# Supplementary Note: Sequence Variants of a Minibinder against an OmpH Family Outer Membrane Protein

The target is an OmpH family outer membrane protein from a Gammaproteobacteria bacterium.

Target sequence: MNYKHTFISTVTLTLFLVCSASWAEVRIAAVNINKILNQAPQTKDADSSMRGEFSERQQTLIKEQESLKSLEDKYRVDKDVISTSEREKLESQLREKMREFKRKSGEFNEDFGLARNKALSTLQEDVYKAIVTVAKRENYDLVVSESVLYASEKIDITQKVLLELKLLGDK

Starting binder sequence: QKAQQQFQQLKQSPDFSFQELLQFYGENLLNGSGDDDDDDDDDIFSEDFILFMKAMEAYWKRQ

Co-folded model of the target and the binder:
């Protein structure tokens, strides 16, 4: 006769344990994408690489533009008071400097555009991989980054993602 | 204009970043024309380009 009470108590305890196991908690993390993009070692590497390729070219282009503007100003002041020969020389110099500046500026723009797109694409891929790696390792089901008004430090994985990006860059 | 306004905002920002420099380029120098401006206006391209060069100079001086 006591088996009925033992069986009911055993089933009740088992049901309670199963219900407790069914309390699956959705784990949500927050990440500050702007902070990651600004502080990632890959961003610093891209900055350094692009500075190495483009800084001297940028300085040269600024100097050439200033020279061209100076020559334009000289022409504007002098054109009505100098000889026809001197005026034609200035006009020829202006055309040649403008054409050269336009060519170099176009080449710079093409090269910079390609380098920018490659840097952003590579960085976005690395950040995504780092976020997924951290999320899976820490058992998060969802990571949010946009329109986050508040996230406690417990669920903010920004620093962990930055560390993961450092490890990825070392490989 | 738009590029000049963006440039002034970047100069006033205490945390002007590499990402903001690249965004300035993308908004003002990439994608230039759609079908409504297929002609390359060298004067417009030159103005925005010089503004970008100044943004680059300002950014890398802060580094």
């Amino acid at each position: 006769m006591n088996y009925k009470h033992t069986f009911i108590s055993t089933v009740t305890l088992t049901l309670f344990l199963v219900c407790s196991a069914s309390w699956a908690e959705v784990r949500i993390a927050a990440v500050n994408i702007n902070k990651i993009l600004n502080q990632a070692p890959q961003t610093k590497d891209a900055d350094s690489s692009m500075r190495g390729e483009f800084s001297e070219r940028q300085q040269t282009l600024i100097k050439e533009q200033e020279s061209l503007k100076s020559l334009e100003d000289k022409y504007r002041v002098d054109k009505d008071v100098i000889s026809t020969s001197e005026r034609e020389k200035l006009e020829s110099q202006l055309r040649e400097k403008m054409r050269e500046f336009k060519r170099k500026s176009g080449e710079f723009n093409e090269d910079f555009g390609l380098a920018r797109n490659k840097a952003l694409s590579t960085l976005q891929e690395d950040v995504y991989k780092a976020i997924v790696t951290v999320a899976k390792r820490e058992n998060y089901d969802l990571v949010v980054s946009e329109s986050v008004l508040y996230a406690s430090e417990k669920i903010d994985i920004t620093q962990k993602v930055l560390l993961e990006l450092k490890l990825l860059g070392d490989k | 204009q738009k590029a000049q306004q963006q440039f002034q905002q970047l100069k006033q920002s205490p945390d002007f970043s590499f990402q903001e420099l690249l965004q300035f380029y993308g908004e003002n120098l990439l994608n230039g024309s759609g079908d409504d401006d297929d002609d390359d206006d060298d004067d417009i391209f030159s103005e925005d380009f010089i503004l970008f060069m100044k943004a680059m100079e300002a950014y890398w001086k802060r580094q």

Every structure and every binding outcome described here was computed; none was measured in a laboratory.

## Helix 3, facing Phe112, Phe108 and Asp47

Trial 1 combined three replacements in binder helix 3 of the starting design, the first working design: p.Phe52Leu, p.Glu57Asp and p.Tyr59Gln. Phe52 packed against target Phe112, Glu57 made slight contact with target Gln58, and Tyr59 both hydrogen-bonded to and packed on target Asp47. Predicted affinity decreased by a wide margin, and the working design was kept. The variant had no reliable modelled pose, so its contacts cannot be compared. One plausible factor is the loss of the Tyr59 ring, which glutamine cannot replace.

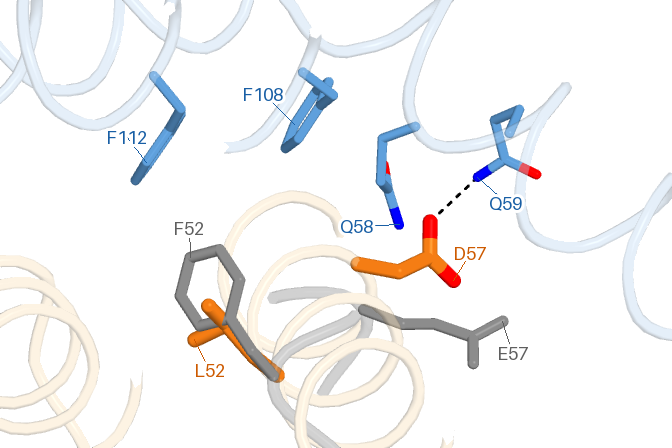
Close-up of p.Phe52Leu and p.Glu57Asp near target Phe112 and Gln58, with old side chains gray, new ones orange and target residues blue. Each close-up shows one of several predicted models, with close polar atoms joined by dashes; the text counts only contacts that most of the models share.

Trial 2 introduced p.Leu29Met in helix 2, p.Phe49Gln in helix 3 and p.Gln63Arg at the C-terminal end. Phe49 lay against target Leu61, Ser105 and Phe108; Leu29 only grazed Asn109, and Gln63 only grazed Asp47 and Arg51. The calculation strongly disfavored the set, which was dropped. Gln49 held no lasting target contact, probably because its polar side chain suits Leu61 and Phe108 poorly. Arg63 gained a backbone hydrogen bond to Arg51, but the pose shifted and binder Tyr25 lost its hydrogen bonds to the backbone of Asn109 and Gly113.

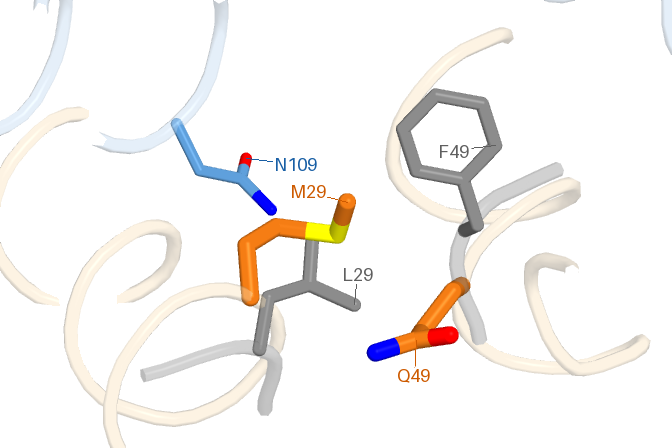
Close-up of p.Phe49Gln and p.Leu29Met, with target Asn109 drawn.

Trial 3 tested p.Gln19Met in helix 2, p.Ser33Ile in the loop and p.Met53Leu in helix 3. Gln19 packed on target Leu37, Ser33 had no steady contact, and Met53 packed on Gln58, Ile62 and Phe108 while its backbone hydrogen-bonded to Gln58. The prediction was essentially unchanged, so the working design stayed as it was. Met19 spread onto Asn38, Thr43 and Leu120, Ile33 reached Asn109, and Leu53 kept its contacts and added Leu61. The added contacts brought no clear predicted gain.

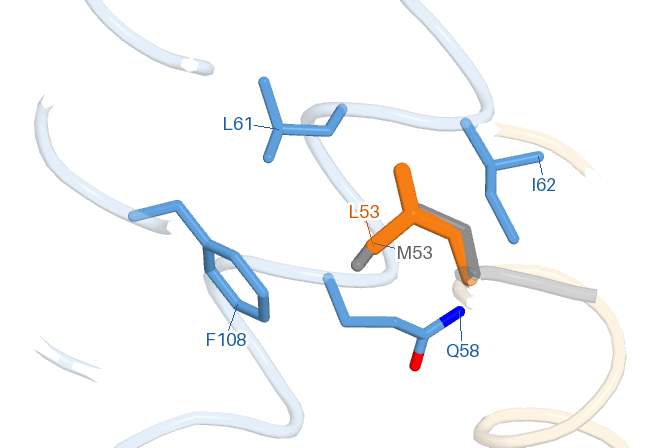
Close-up of p.Met53Leu beside target Gln58, Leu61, Ile62 and Phe108.

## Helix 2, facing Asp47, Asn109 and Arg116

Trial 4 carried p.Phe18Lys, p.Gln19Glu and p.Tyr25Gln, all in helix 2. Phe18 packed on target Thr43, Ala46, Asp47 and Met50, and Gln19 on Leu37. Tyr25 packed on Asn109, Phe112, Gly113 and Arg116, and its side chain hydrogen-bonded to Asn109 and to the backbone of Asn109 and Gly113. The variant came out far behind in the prediction and was not adopted. No dependable pose was obtained; the loss of two aromatic rings at once may have contributed.

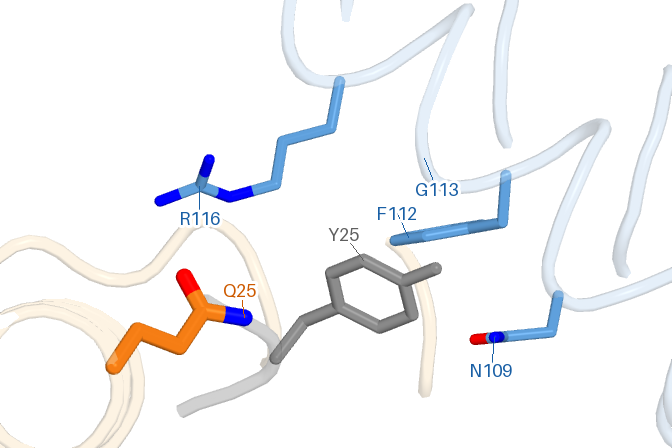
Close-up of p.Tyr25Gln near target Asn109, Phe112, Gly113 and Arg116.

Trial 5 joined p.Phe18Leu, p.Leu22Ala and p.Leu29Val. Phe18 covered the Thr43–Met50 patch described above. Leu22 packed on target Phe112, Arg116 and Leu120, with a backbone hydrogen bond to Arg116, while Leu29 grazed Asn109. Predicted affinity fell heavily, leaving the working design in place. Without a trustworthy pose the cause stays open, though the smaller side chains at 18 and 22 probably cover less nonpolar surface.

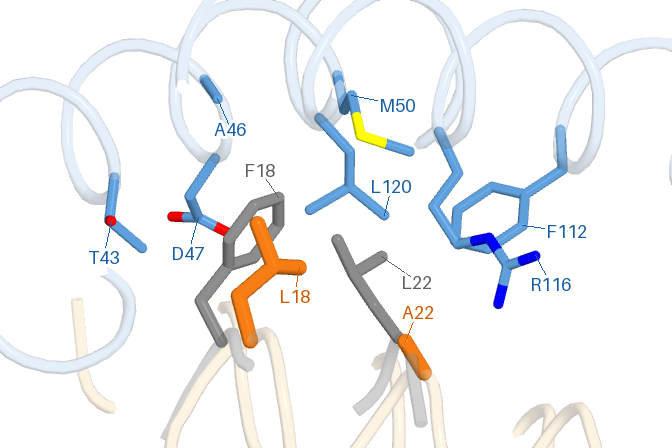
Close-up of p.Phe18Leu and p.Leu22Ala, with target Ala46, Met50, Phe112 and Leu120 among the residues drawn.

Trial 6 placed p.Ser17Pro in the loop before helix 2, with p.Phe18Ala and p.Leu29Ile in the helix. Ser17 hydrogen-bonded to target Asn38; Phe18 and Leu29 had the contacts already given. The calculation disfavored this set by a large margin, and it was set aside. Again the model settled on no clear pose. Alanine offers little of the surface that Phe18 presented to Ala46 and Met50, a likely but unproven contributor.

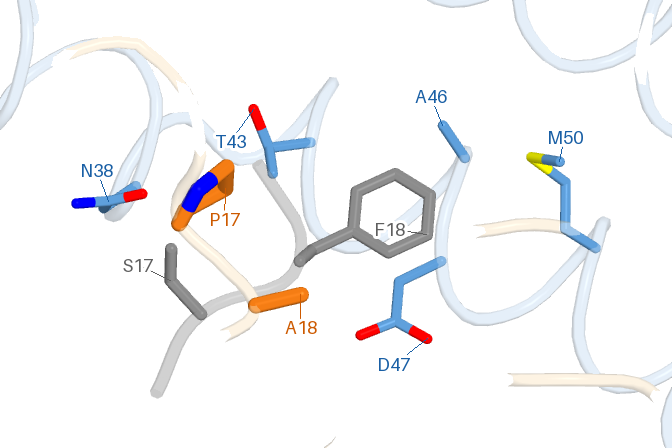
Close-up of p.Phe18Ala and p.Ser17Pro near target Asn38, Thr43, Ala46, Asp47 and Met50.

Trial 7 brought together p.Tyr25Arg, p.Leu29Ile and p.Leu30Arg. Tyr25 made the hydrogen bonds and packing contacts listed in Trial 4, Leu29 lightly met Asn109, and Leu30, in the loop, lightly met target Arg116 and Asn117. The result was much lower predicted affinity and no change to the working design. The pose was too uncertain to read contacts from. Arginine at 25 lacks the aromatic ring of tyrosine, which may matter beside Phe112.

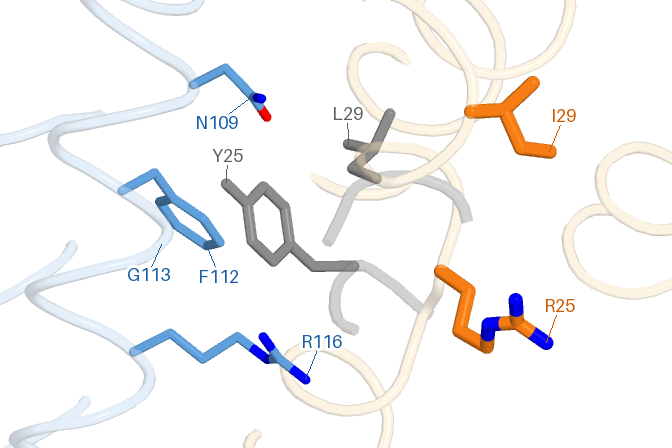
Close-up of p.Tyr25Arg and p.Leu29Ile near target Asn109, Phe112, Gly113 and Arg116.

## Helix 3, facing Ser105, Phe108 and Phe101

Trial 8 comprised p.Phe45Leu, p.Glu57Gly and p.Tyr59Ala in helix 3. Phe45 had no steady target contact, Glu57 brushed Gln58, and Tyr59 bonded to and packed on Asp47. The variant fell far behind in the prediction, and the working design was retained. No pose could be relied on. Alanine has neither the ring nor the hydroxyl of Tyr59, so losing the Asp47 contact is a possible reason.

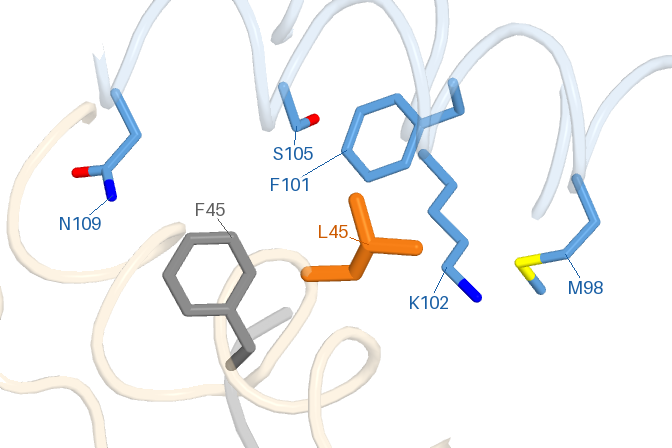
Close-up of p.Phe45Leu, with target Met98, Phe101, Lys102, Ser105 and Asn109 drawn.

Trial 9 made p.Ser46Leu, p.Phe49Leu and p.Met53Ala in helix 3. Ser46 barely met target Phe101, Phe49 packed on Leu61, Ser105 and Phe108, and Met53 packed on Gln58, Ile62 and Phe108 with a backbone hydrogen bond to Gln58. Predicted affinity increased, and this variant became the working design. Leu46 now packed on Phe101 and Lys102, a plausible benefit of a nonpolar side chain there. Leu49 kept Ser105 and Phe108; Ala53 kept its backbone bond and Ile62. The trial does not separate the three effects.

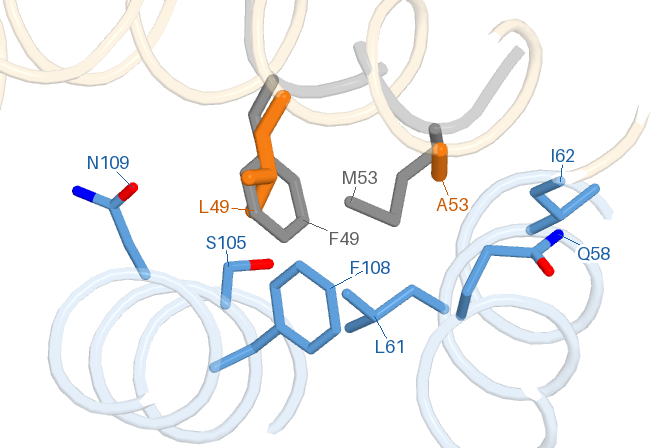
Close-up of p.Phe49Leu and p.Met53Ala near target Gln58, Leu61, Ile62, Ser105 and Phe108.

Trial 10 built on that design with p.Leu29Ala, p.Leu49Tyr and p.Phe52Asn. Leu29 grazed Asn109, Leu49 packed on Ser105 and Phe108, and Phe52 now touched both Phe108 and Phe112. The calculation strongly disfavored the combination, so it was not carried forward. The modelled pose was unreliable. Polar asparagine is probably a poor partner for two target phenylalanines, although the other two replacements may share the blame.

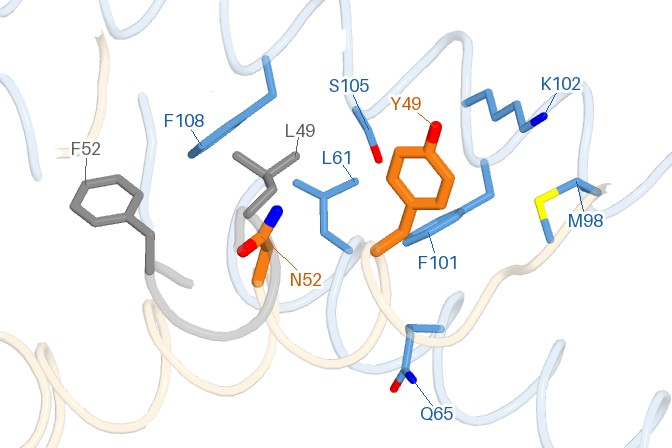
Close-up of p.Leu49Tyr and p.Phe52Asn, with target Leu61, Phe101, Ser105 and Phe108 among the residues drawn.

## The Asn109 contacts and the Lys102 end

Trial 11 paired p.Tyr25Asp and p.Leu29Tyr in helix 2 with p.Phe45Asn in helix 3. Tyr25 held its network around Asn109 and Gly113, Leu29 touched Asn109 slightly, and Phe45 packed on Ser105 and Asn109. Predicted affinity dropped sharply, and the working design stood. Tyr29 gained a backbone hydrogen bond to Asn109, but Asp25 and Asn45 kept no steady contact. Both had replaced aromatic rings with smaller, polar groups, which probably explains the lost packing.

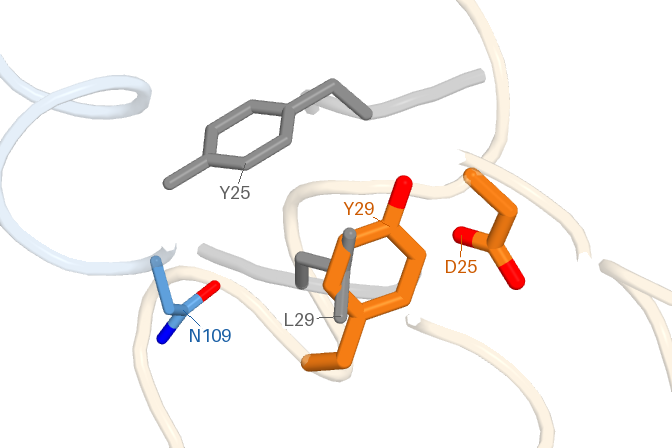
Close-up of p.Tyr25Asp and p.Leu29Tyr, with target Asn109 drawn.

Trial 12 consisted of p.Asp42Glu, p.Lys54Arg and p.Ala55Leu in helix 3. Asp42 formed a salt bridge with target Lys102, Lys54 packed on Ile62, and Ala55 had no steady contact. This set was favored by the calculation and became the new working design. Glu42 kept the salt bridge and also packed on Lys102. Arg54 kept Ile62 and gained a salt bridge with target Glu66, an opposite-charge pairing that may have helped. Leu55 still touched nothing steadily, so its share is unclear.

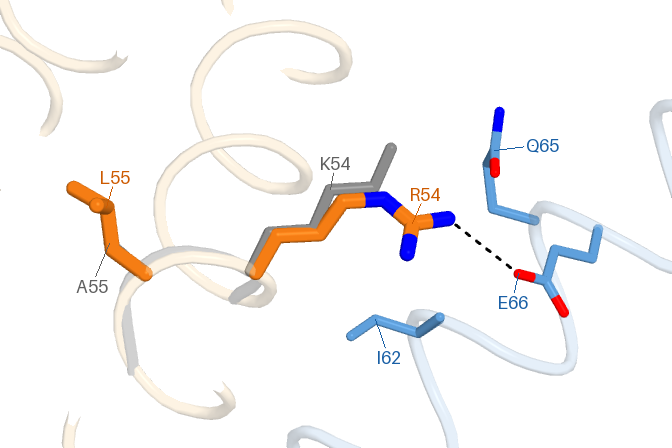
Close-up of p.Lys54Arg and p.Ala55Leu near target Ile62, Gln65 and Glu66.

## Helix 2 and helix 3 together

Trial 13 applied p.Tyr25His, p.Phe52Leu and p.Tyr59His. Tyr25 served Asn109, Phe112, Gly113 and Arg116; Phe52 packed on Phe108 and Phe112; Tyr59 bonded to Asp47. The prediction put this variant far behind, and nothing was carried over. It had no confident structure, and the contacts alone cannot say which replacement mattered.

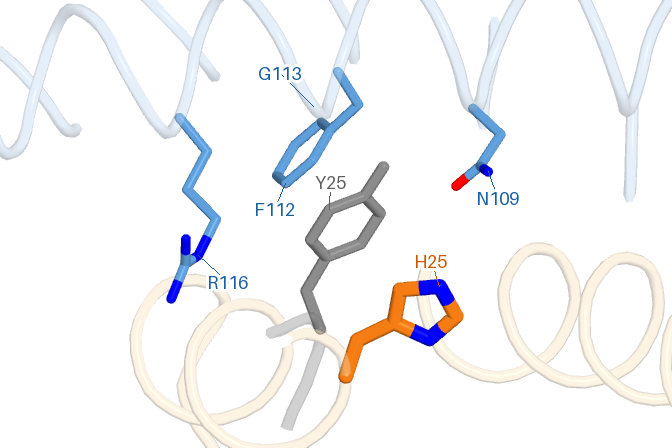
Close-up of p.Tyr25His near target Asn109, Phe112, Gly113 and Arg116.

Trial 14 repeated p.Tyr25His and p.Phe52Leu but left Tyr59 alone and added p.Gln19Ile, at the position that packed on Leu37. Predicted affinity was about level, and the working design was kept. His25 retained a hydrogen bond to Asn109 and packing on Phe112 and Arg116, Leu52 retained Phe112, and Ile19 added Asn38 and Thr43. Set beside Trial 13, this suggests that p.Tyr59His did the damage there, unless Ile19 compensated for the other two.

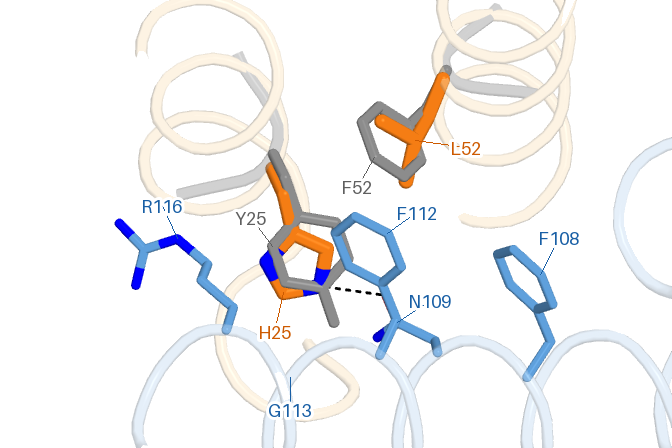
Close-up of p.Tyr25His and p.Phe52Leu near target Phe108, Asn109, Phe112, Gly113 and Arg116.

Trial 15 put p.Gly32Tyr in the loop and p.Ile50Asp and p.Tyr59Glu in helix 3. The Gly32 backbone hydrogen-bonded to Asn109, Ile50 packed on target Leu61, Gln65 and Phe101, and Tyr59 contacted Asp47. A large predicted loss followed, and the working design was unchanged. No firm pose emerged. A charged aspartate is likely unsuited to the place Ile50 held against Leu61 and Phe101.

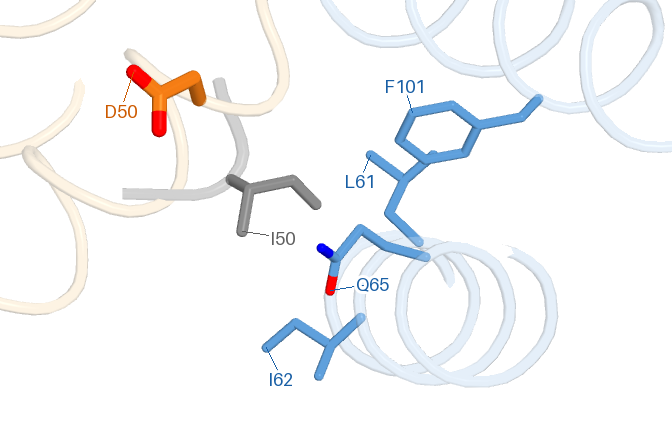
Close-up of p.Ile50Asp near target Leu61, Ile62, Gln65 and Phe101.

Trial 16 joined p.Phe18Asn with p.Glu42Asp and p.Leu46Ile. Phe18 covered Thr43, Ala46, Asp47 and Met50; Glu42 paired with Lys102; Leu46 packed on Phe101 and Lys102. The calculation disfavored the set heavily, and it was discarded. The pose was not dependable, but asparagine, smaller and polar, probably replaces Phe18 poorly beside Ala46 and Met50.

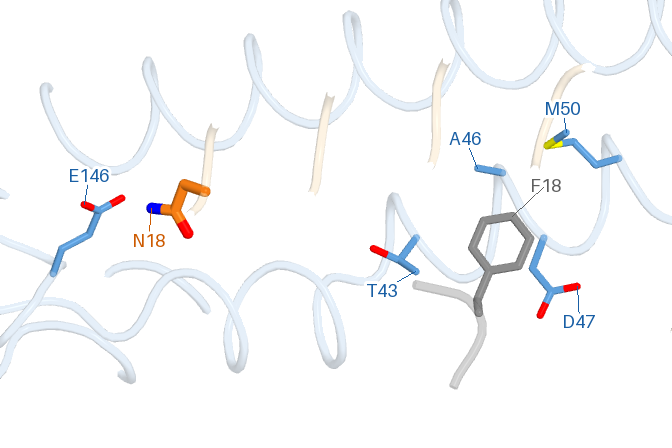
Close-up of p.Phe18Asn near target Thr43, Ala46, Asp47 and Met50.

Trial 17 kept p.Phe18Asn and added p.Tyr25Thr and p.Gly26Glu. Phe18 and Tyr25 had their usual contacts, and Gly26 merely grazed Arg116. The variant came out well behind in the prediction, so the working design remained. No clear pose was available; losing both helix 2 rings is a reasonable suspect.

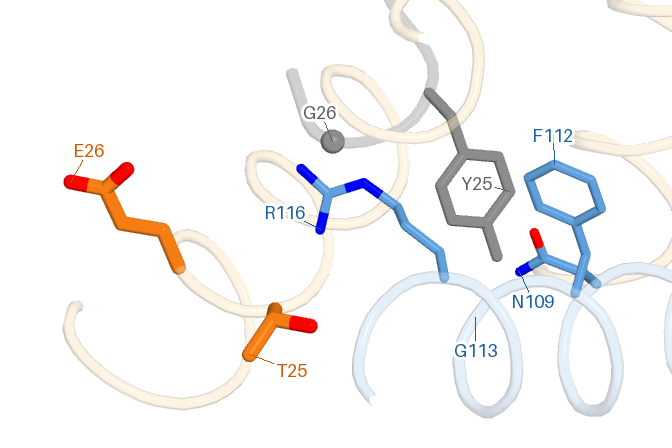
Close-up of p.Tyr25Thr and p.Gly26Glu near target Asn109, Phe112, Gly113 and Arg116.

Trial 18 combined p.Leu29Ser, p.Glu42Asp and p.Leu46Asp. The Leu29 backbone now hydrogen-bonded to Asn109, Glu42 paired with Lys102, and Leu46 packed on Phe101 and Lys102. Predicted affinity decreased plainly, though less severely than in many trials, and the working design held. All three new residues lacked steady contacts. Aspartate at 46 probably suits Phe101 poorly; the Leu30 backbone did pick up a hydrogen bond to Asn109.

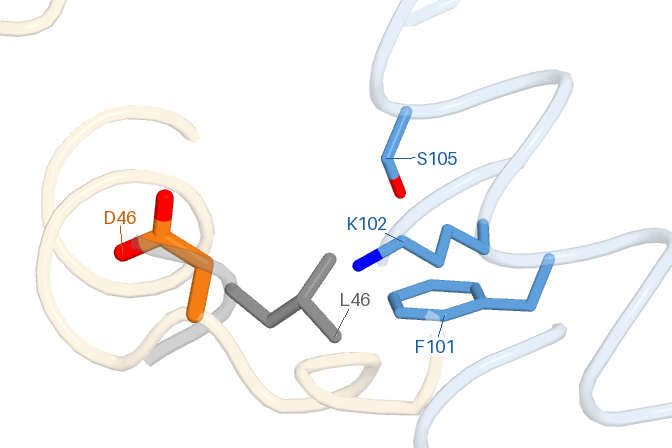
Close-up of p.Leu46Asp near target Phe101, Lys102 and Ser105.

The overall best was therefore the design from Trial 12, which was predicted to bind better than the start.

Final binder sequence: QKAQQQFQQLKQSPDFSFQELLQFYGENLLNGSGDDDDDDDEDIFLEDLILFARLMEAYWKRQ

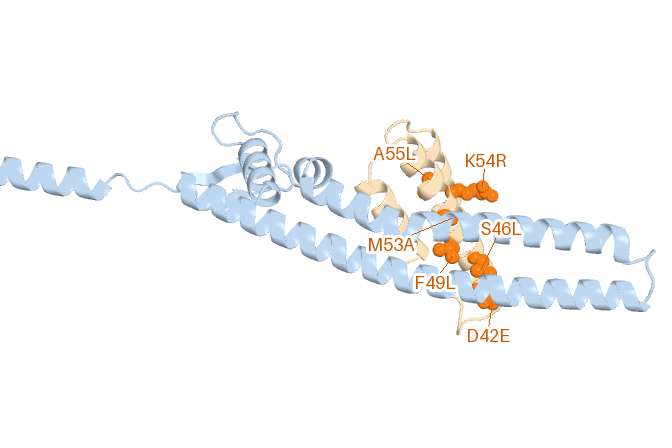
The whole final complex, with the target pale blue, the binder pale orange and the side chains that differ from the start shown as orange spheres.

## What this target wants from a binder

The predictions favor an aromatic residue at binder position 18, against target Thr43, Ala46, Asp47 and Met50: lysine, leucine, alanine and asparagine all appeared in heavily disfavored sets, though never alone. Tyr59, beside Asp47, is best kept, since glutamine, alanine, histidine and glutamate all sat in losing sets, and the comparison of Trials 13 and 14 points to this position. At 25, near Asn109 and Phe112, tyrosine is the safest choice; histidine was tolerated once, while glutamine, arginine, aspartate and threonine came only with large losses.

Along helix 3, nonpolar side chains are favored at 46, 49, 50 and 52, facing Phe101, Leu61, Phe108 and Phe112. Leucine served at 46 and 49 and was tolerated once at 52, whereas polar or charged replacements at these positions accompanied losses. Position 53 accepted leucine and, within a favored set, alanine. At the charged edges, Glu42 suits Lys102 and Arg54 suits Glu66, although neither was tested alone. Position 19 tolerated methionine and isoleucine without clear gain.

What to avoid, on these predictions, is removing the rings at 18, 25 and 59, or placing charge against Phe101 and Leu61. More contacts did not guarantee a better prediction, and most replacements were tested in company, so these lessons remain provisional.